# Mutating a nanobody against integration host factor subunit beta

The target, bacterial integration host factor subunit beta: MKKSQLIDQLVVEMEKMAIETNSKQKTEIARETVNLFFNSIKDAVGAGDRVEIRGFGSFSTKEYGKYVGRNPKTGEKVQVEPKKLPVFRPGRELREQVNENLDK

The starting nanobody, numbered sequentially along its chain: QVQLQESGGGLVQAGGSLRLSCAASGQTFGLLIMGWFRQAPGKEREFVALILWVDGSAYYADSVQGRFTISRDNAETTVYLQMNSLKPEDTAVYYCAALVPDLGTRSGISNYWGQGTQVTVSS

The two are predicted to dock like this:
């Protein structure tokens, strides 16, 4: 689902709930809300927190420690700095949905 | 699942004030919008106020603008409705609602409702 599709669906839900704002204001609210939601995911993962999104999966980080490697051309020791990588683990619903399309 | 529990309703005299609370529990990460709605006997449910969860921006129905204030407490996952200068016309059951991403659905959004809390404003 594209970000713009989620914004459009949020406007639809606001209309179904009879939220009384003008159409431009509903779209602005929806856009701001969706942007803040995605930024909140990035912020949480960046802080090392695990994020679980219903019907989709989870985001987390994996940490790699500092170690000493070697330059493959010179053989000289080099220090490899610690790093963190984001990791996505798909949930059951998403994994099952992907397999339902095996005949393509 | 998200569960919503309203509290703070009651009987109050016209011109008085009342504060409603709505506590959210369960899978609350990614709350998009929380809001208050109300339904008077014989009327359709109407919008009162909403708050964007992440930054606290608030929006109100014209009928309550300047009298009601929606706010939230991120740590408690709770939204509040401060109702001032209450009128008999504000008498209704007040419902809390939440919009949450649910990417397993076609729309990508689920809504949840509380059970409601009665507010009665005597003349």
């Amino acid at each position: 689902m594209k970000k713009s599709q989620l914004i459009d669906q949020l406007v639809v839900e606001m209309e179904k709930m009879a939220i009384e704002t003008n159409s431009k204001q509903k779209t602005e609210i929806a856009r701001e809300t969706v942007n803040l939601f995605f930024n909140s995911i990035k912020d949480a993962v960046g802080a090392g927190d695990r994020v679980e999104i219903r019907g989709f999966g989870s985001f987390s980080t994996k940490e790699y420690g500092k170690y000493v490697g070697r330059n493959p051309k010179t053989g000289e020791k080099v220090q490899v700095e610690p790093k963190k990588l984001p990791v996505f683990r798909p949930g059951r619903e998403l994994r099952e949905q992907v397999n339902e399309n095996l005949d393509k | 699942q998200v569960q919503l529990q309203e509290s703070g309703g009651g009987l109050v005299q016209a011109g008085g004030s009342l504060r409603l609370s709505c506590a959210a529990s369960g899978q609350t990460f990614g709350l998009l919008i929380m809001g208050w709605f109300r339904q008077a006997p014989g009327k359709e449910r109407e919008f009162v106020a909403l708050i964007l969860w992440v930054d606290g921006s608030a929006y109100y129905a014209d009928s309550v603008q300047g009298r009601f204030t929606i706010s939230r407490d991120n740590a408690e996952t709770t939204v509040y409705l401060q109702m001032n200068s209450l009128k008999p016309e504000d008498t209704a059951v007040y419902y809390c609602a939440a919009l949450v991403p649910d990417l397993g659905t076609r729309s990508g959004i689920s809504n949840y409702w509380g059970q409601g809390t009665q507010v009665t404003v005597s003349s």

Every structure and outcome here is a computed prediction, not an experimental measurement.

## 1. D55N

Binder D55, in CDR2, touches target L36 and sits near the like-charged E32. What does neutralizing it with D55N do?

Predicted affinity is about the same, so the parent stays. N55 keeps the contact with target L36 and hydrogen-bonds to E32, suggesting the repulsion costs little.

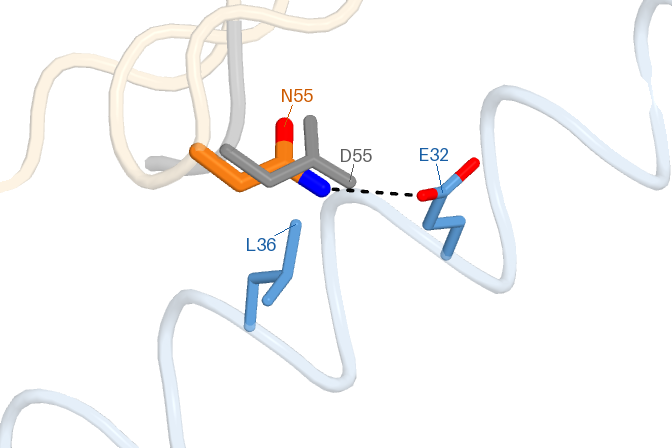
D55N near target E32 and L36, with the old side chain gray, the new one orange and target residues blue. These views use one predicted model apiece and draw its polar contacts as dashes; the text follows the consensus of the predictions, so the two can differ.

## 2. N111Y

In CDR3, binder N111 hydrogen-bonds to target E13. How does the larger N111Y fare?

It scores below the parent. Y111 bonds to the side chain and backbone of target E13 and reaches M17, but binder I109 loses target Q9. The ring may disturb its neighbor's fit.

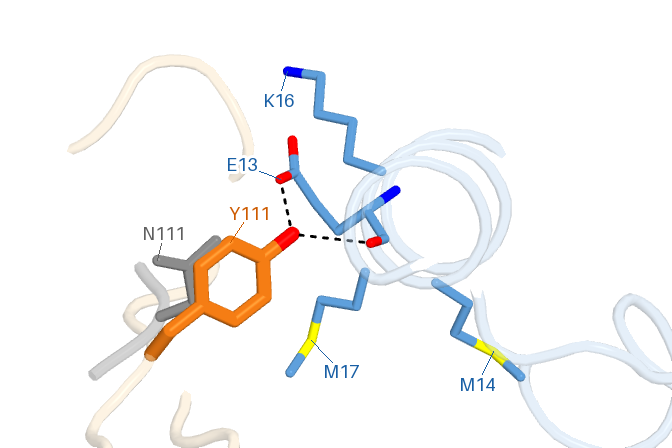
N111Y with target E13, M14, K16 and M17.

## 3. L32V, Y59S, G104A

Binder L32 rests against target T33 and F37, binder Y59 meets target Q25 and I29, and binder G104 grazes target R54 and G55. What follows from L32V, Y59S and G104A together?

Predicted affinity falls. V32 trades target F37 for L10, S59 only brushes target T21, and A104 adds nothing. Reduced packing is a plausible cause, though no mutation is isolated.

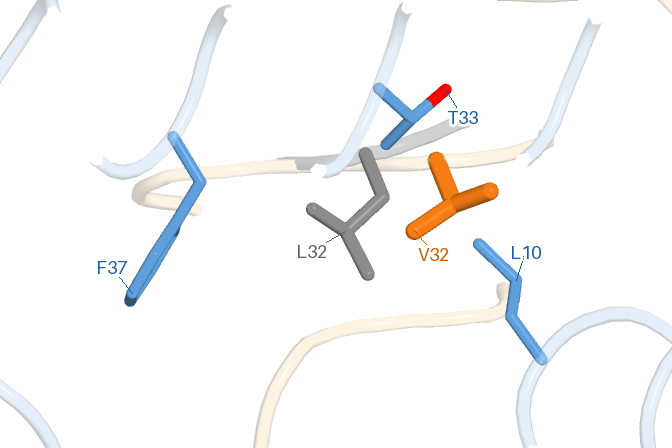
L32V with target L10, T33 and F37.

## 4. S107I

Binder S107, in CDR3, lightly touches target M1, L6, Q9 and E13. Does S107I change the picture?

Predicted affinity rises, and this mutant becomes the parent. I107 lies against target M1, Q5 and L6, probably covering nonpolar surface that serine leaves exposed.

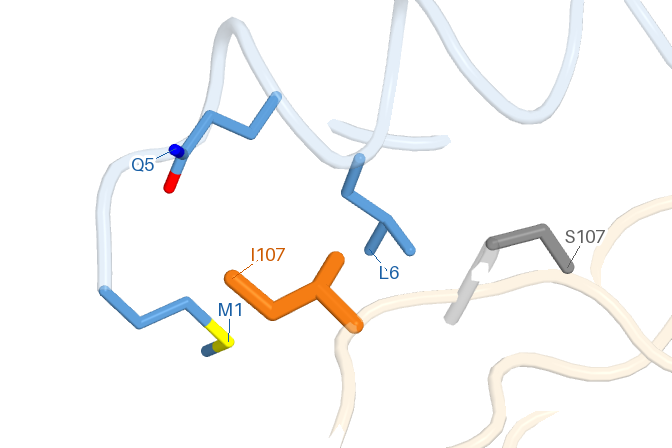
S107I with target M1, Q5 and L6, the old binder overlaid on the new pose.

## 5. F29D

Binder F29, in CDR1, now contacts target F37, I53 and F56. What happens when F29D replaces the ring with a charge?

The mutant scores level with the parent and is set aside. D29 still touches target I53, and forms a salt bridge and a backbone hydrogen bond with R54. These seem to offset the lost aromatic packing.

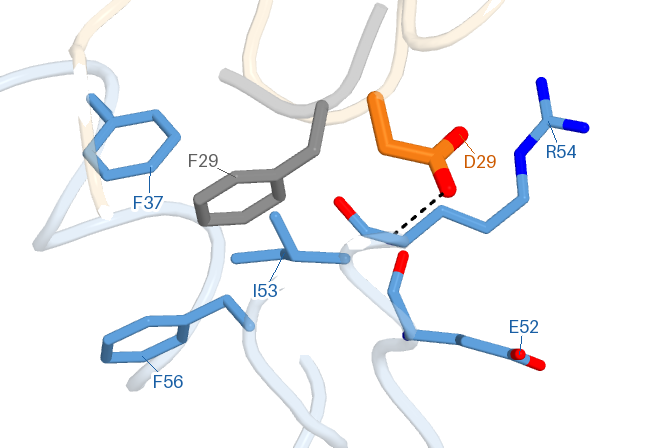
F29D with target F37, E52, I53, R54 and F56.

## 6. I107V

Binder I107 covers target M1, Q5 and L6. Does shortening it with I107V matter?

Predicted affinity holds steady, and isoleucine stays. V107 keeps only target M1, so a smaller branched hydrophobe appears sufficient.

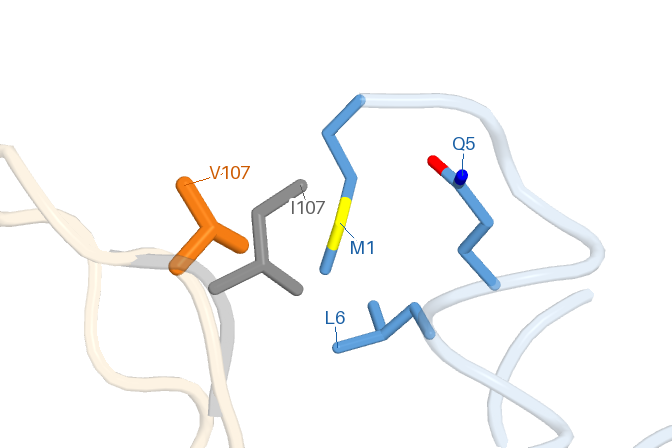
I107V with target M1, Q5 and L6.

## 7. I109L

Binder I109, in CDR3, lies along target helix residues L6, Q9, L10 and E13. What does its isomer do in I109L?

Predicted affinity is far lower. L109 loses target Q9, while binder I33 loses target L10 and M14. With hydrophobicity nearly unchanged, the position of the side chain's branch probably matters.

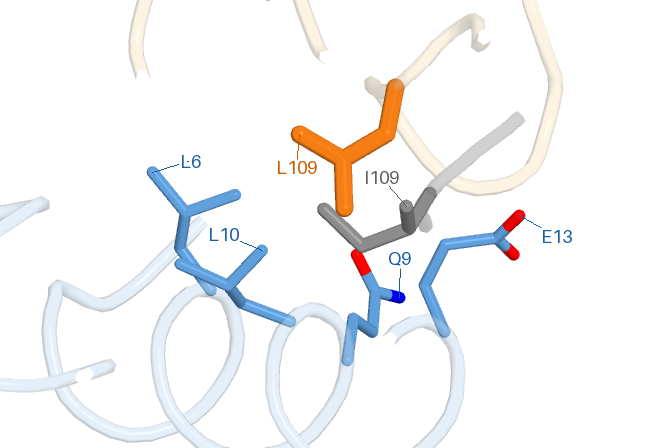
I109L with target L6, Q9, L10 and E13.

## 8. L32F, I107L, I109R

Binder L32 touches target F37 and makes a backbone hydrogen bond to T33, while binder I107 and I109 cover the target's N-terminal region. How do L32F, I107L and I109R combine?

The mutant scores far below the parent. F32 reaches target L10, T33 and F37, but neither L107 nor R109 keeps a stable contact. Given mutant 7, losing I109 is a likely contributor.

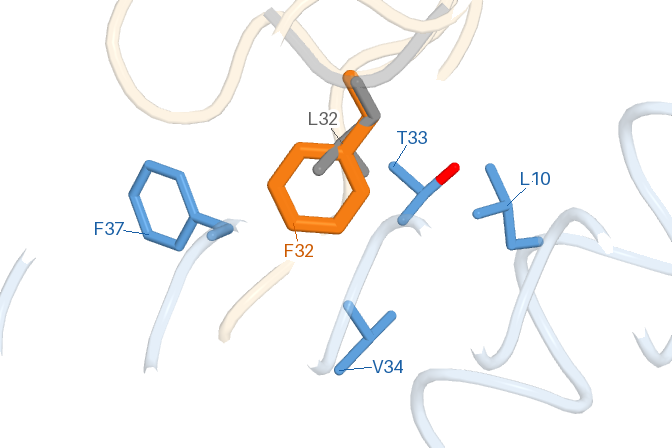
L32F with target L10, T33, V34 and F37.

## 9. F29W, D55V, I107L

Binder F29 meets target F37, I53 and F56, binder D55 meets target L36, and binder I107 meets target M1, Q5 and L6. What comes of F29W, D55V and I107L?

Predicted affinity falls sharply. W29 loses target F56, V55 retains target L36, and L107 keeps only target M1. Binder I33 also loses target M14 and T33. Shape may count for more than added hydrophobicity, but the cause is unresolved.

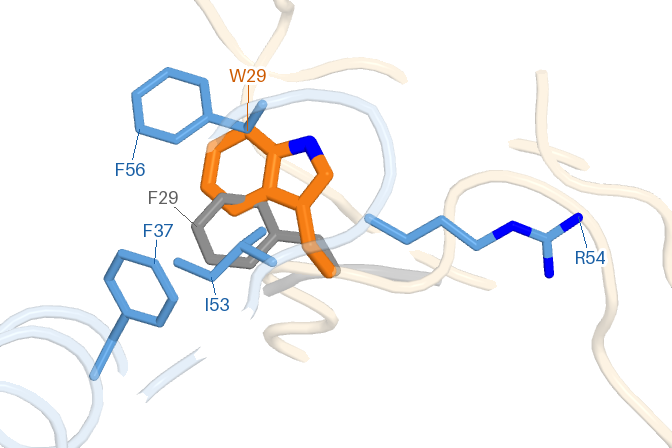
F29W with target F37, I53, R54 and F56.

## 10. F29D, L32S, N111H

Binder F29 and L32 both touch target F37, and binder N111 bonds to target E13. Where do F29D, L32S and N111H lead?

Predicted affinity is much lower. H111 keeps the bond and adds target M17, but S32 has no lasting contact and D29 forms no salt bridge. Since F29D alone is tolerated, removing both hydrophobes may be too much, though histidine could contribute.

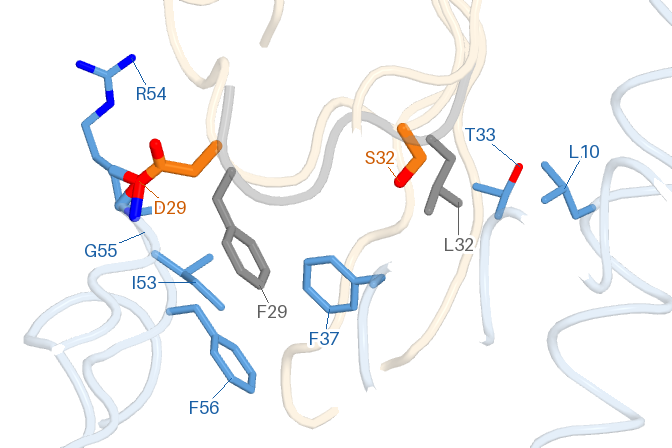
F29D and L32S with target L10, T33, F37, I53, R54 and F56.

## 11. I109N

Binder I109 sits against target L6, Q9, L10 and E13. Can the polar side chain of I109N serve there?

The mutant scores far below the parent, and its placement on the target is too uncertain to read contacts. An amide is probably a poor partner for the target's leucines.

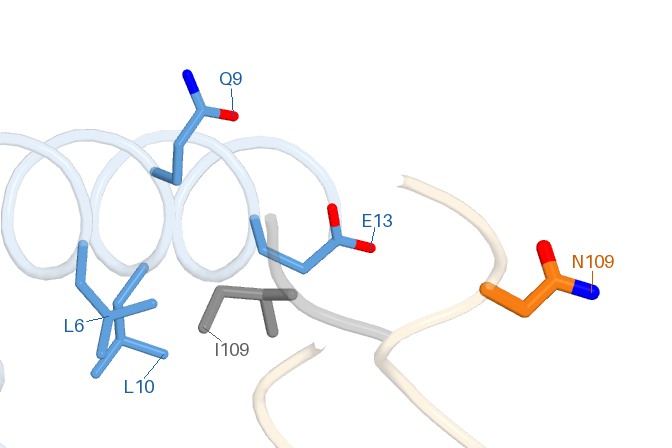
I109N with target L6, Q9, L10 and E13, the mutant overlaid on the parent's pose.

## 12. V54A, L99Y, L103M

Binder V54 contacts target L36 and F37, binder L99 contacts target L10 and M17, and binder L103 contacts target M1 and F56. What is the effect of V54A, L99Y and L103M?

Predicted affinity falls a long way, and no reliable binding arrangement emerges. Reshaping these hydrophobic sites may spoil the fit, but their effects cannot be separated.

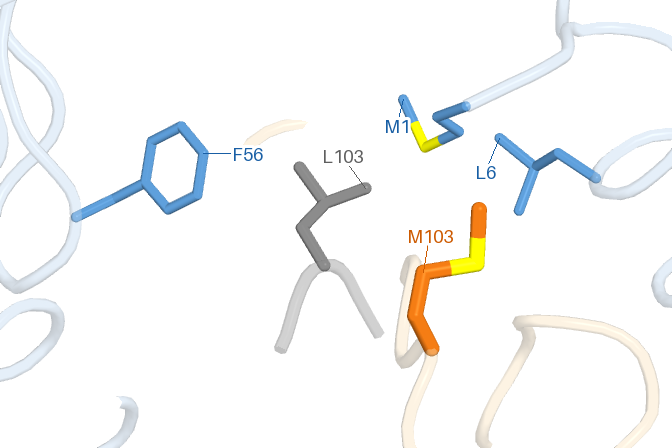
L103M with target M1, L6 and F56, the mutant overlaid on the parent's pose.

## 13. N111P

N111P removes the binder side chain that hydrogen-bonds to target E13. How much does that bond count?

Predicted affinity is essentially unchanged, and the parent stays. P111 only skims target E13 and M17. The bond seems dispensable, which points toward bulk as tyrosine's problem in mutant 2.

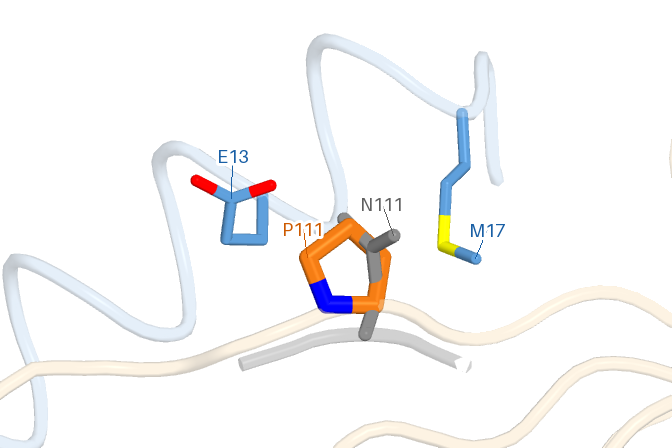
N111P with target E13 and M17.

## 14. P101L

Binder P101, in CDR3, touches target L6. What happens when P101L swaps its rigid ring for leucine?

Predicted affinity is higher, making this the new parent. L101 spans target L6 and F37, and binder L103 gains target I53, although binder I107 and I109 each give up some contact. Leucine probably fills the space between the target's helices more fully.

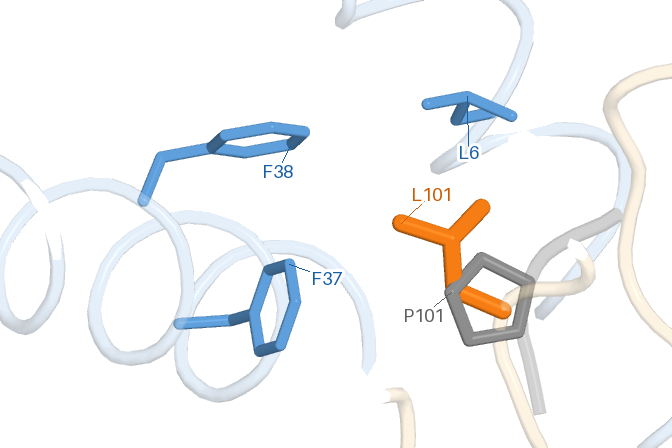
P101L with target L6, F37 and F38.

## 15. F29D

In this parent, binder F29 contacts target F37, I41, V51 and I53. How does F29D fare here?

It scores about even, so phenylalanine stays. D29 keeps target I53 and again forms a salt bridge and backbone hydrogen bond with R54, apparently a fair exchange.

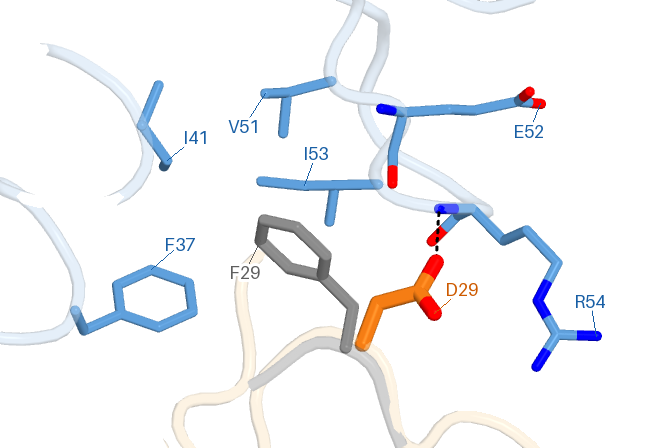
F29D with target F37, I41, V51, E52, I53 and R54.

## 16. L52I

Binder L52, in CDR2, rests on target E32 and T33. Does moving its branch with L52I make a difference?

Predicted affinity barely moves, and the parent is retained. I52 adds target I29, but binder V54 loses target F37 and binder I33 loses target M14. Gains and losses may cancel.

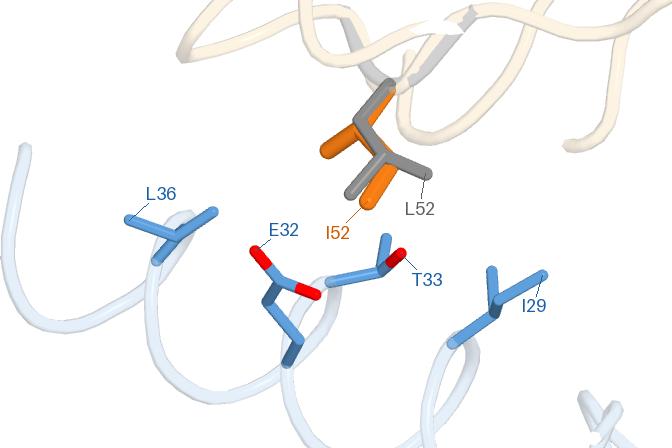
L52I with target I29, E32, T33 and L36.

## 17. L52F, L99P, I107F

Binder L52 touches target E32 and T33, binder L99 touches target L10, E13 and M17, and binder I107 now just grazes target M1 and L6. What do L52F, L99P and I107F bring?

Predicted affinity is far lower. F52 trades target T33 for I29, P99 loses target E13, and F107 settles against target M1 and L6. These contacts hardly explain the drop; proline might distort the base of CDR3.

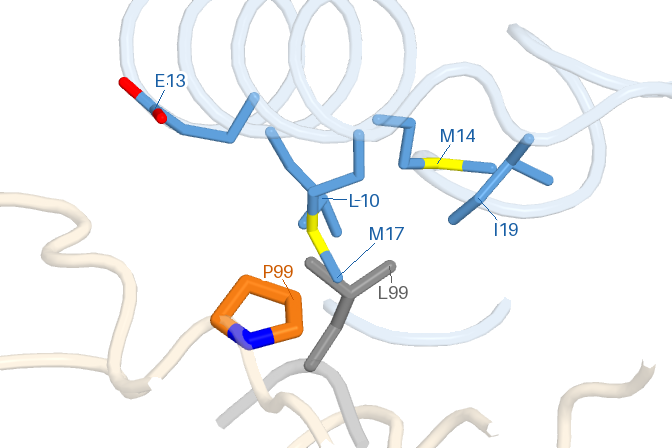
L99P with target L10, E13, M14, M17 and I19.

## 18. F29D, G30S, L52I

Binder F29 contacts target F37, I41, V51 and I53, binder G30 brushes target F37, and binder L52 meets target E32 and T33. How do F29D, G30S and L52I behave together?

The mutant scores above the parent and replaces it. D29 pairs with target R54, S30 presses against target F37, and I52 reaches target I29. F29D and L52I are each neutral alone, so serine may restore contact that the ring gives up. G30S is never tested alone, however, and the gain belongs to the combination.

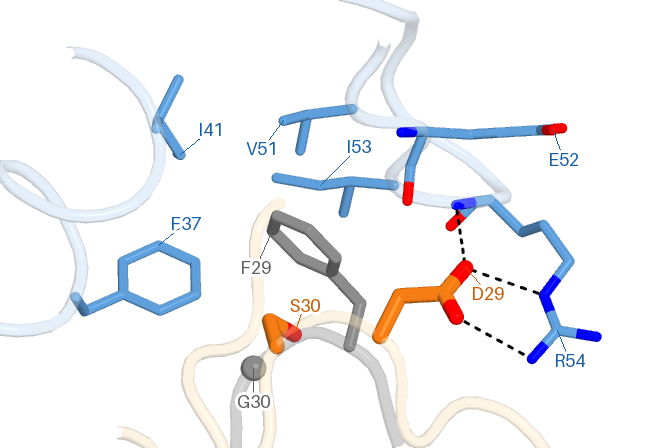
F29D and G30S with target F37, I41, V51, E52, I53 and R54.

## What the target favors

The best design carries F29D, G30S, L52I, P101L and S107I, and its predicted affinity is far higher than the starting nanobody's.

Its sequence: QVQLQESGGGLVQAGGSLRLSCAASGQTDSLLIMGWFRQAPGKEREFVALIIWVDGSAYYADSVQGRFTISRDNAETTVYLQMNSLKPEDTAVYYCAALVLDLGTRIGISNYWGQGTQVTVSS

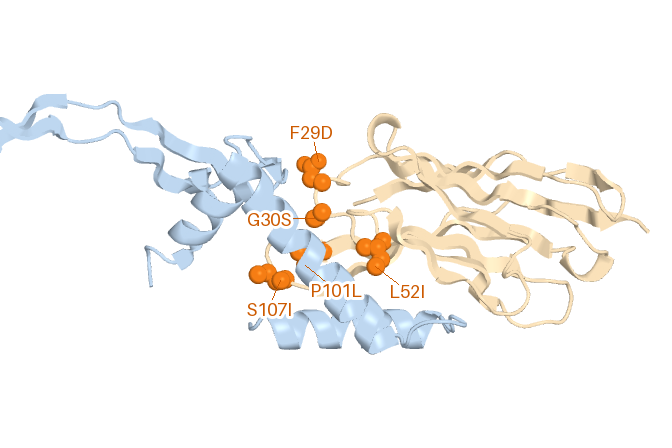
The final complex, with the target pale blue, the binder pale orange and side chains that differ from the start as orange spheres.

The predictions favor closely fitted aliphatic side chains in CDR3. Binder I109 against target L6, Q9, L10 and E13 tolerates none of the replacements tried. Position 101 prefers leucine to proline between target L6 and F37, and position 107 suits isoleucine or valine near target M1. Binder L99 covers target L10 and M17, while binder L103 meets target I53 and F56.

Around them, binder L32, I33, I52 and V54 line the target helix running from I29 to F37. The binder's framework residues F37, F47 and W113 cover target M17 and the loop that follows. At the edge, binder D29 pairs with target R54, a choice favored when S30 and I52 accompany it.

The predictions argue against replacing binder I109, placing tyrosine at 111, or making both 29 and 32 polar, though that last warning rests on a combined mutant. Extra hydrogen bonds to target E13 or E32 bring no predicted gain by themselves; well-fitted nonpolar contact is the more dependable guide.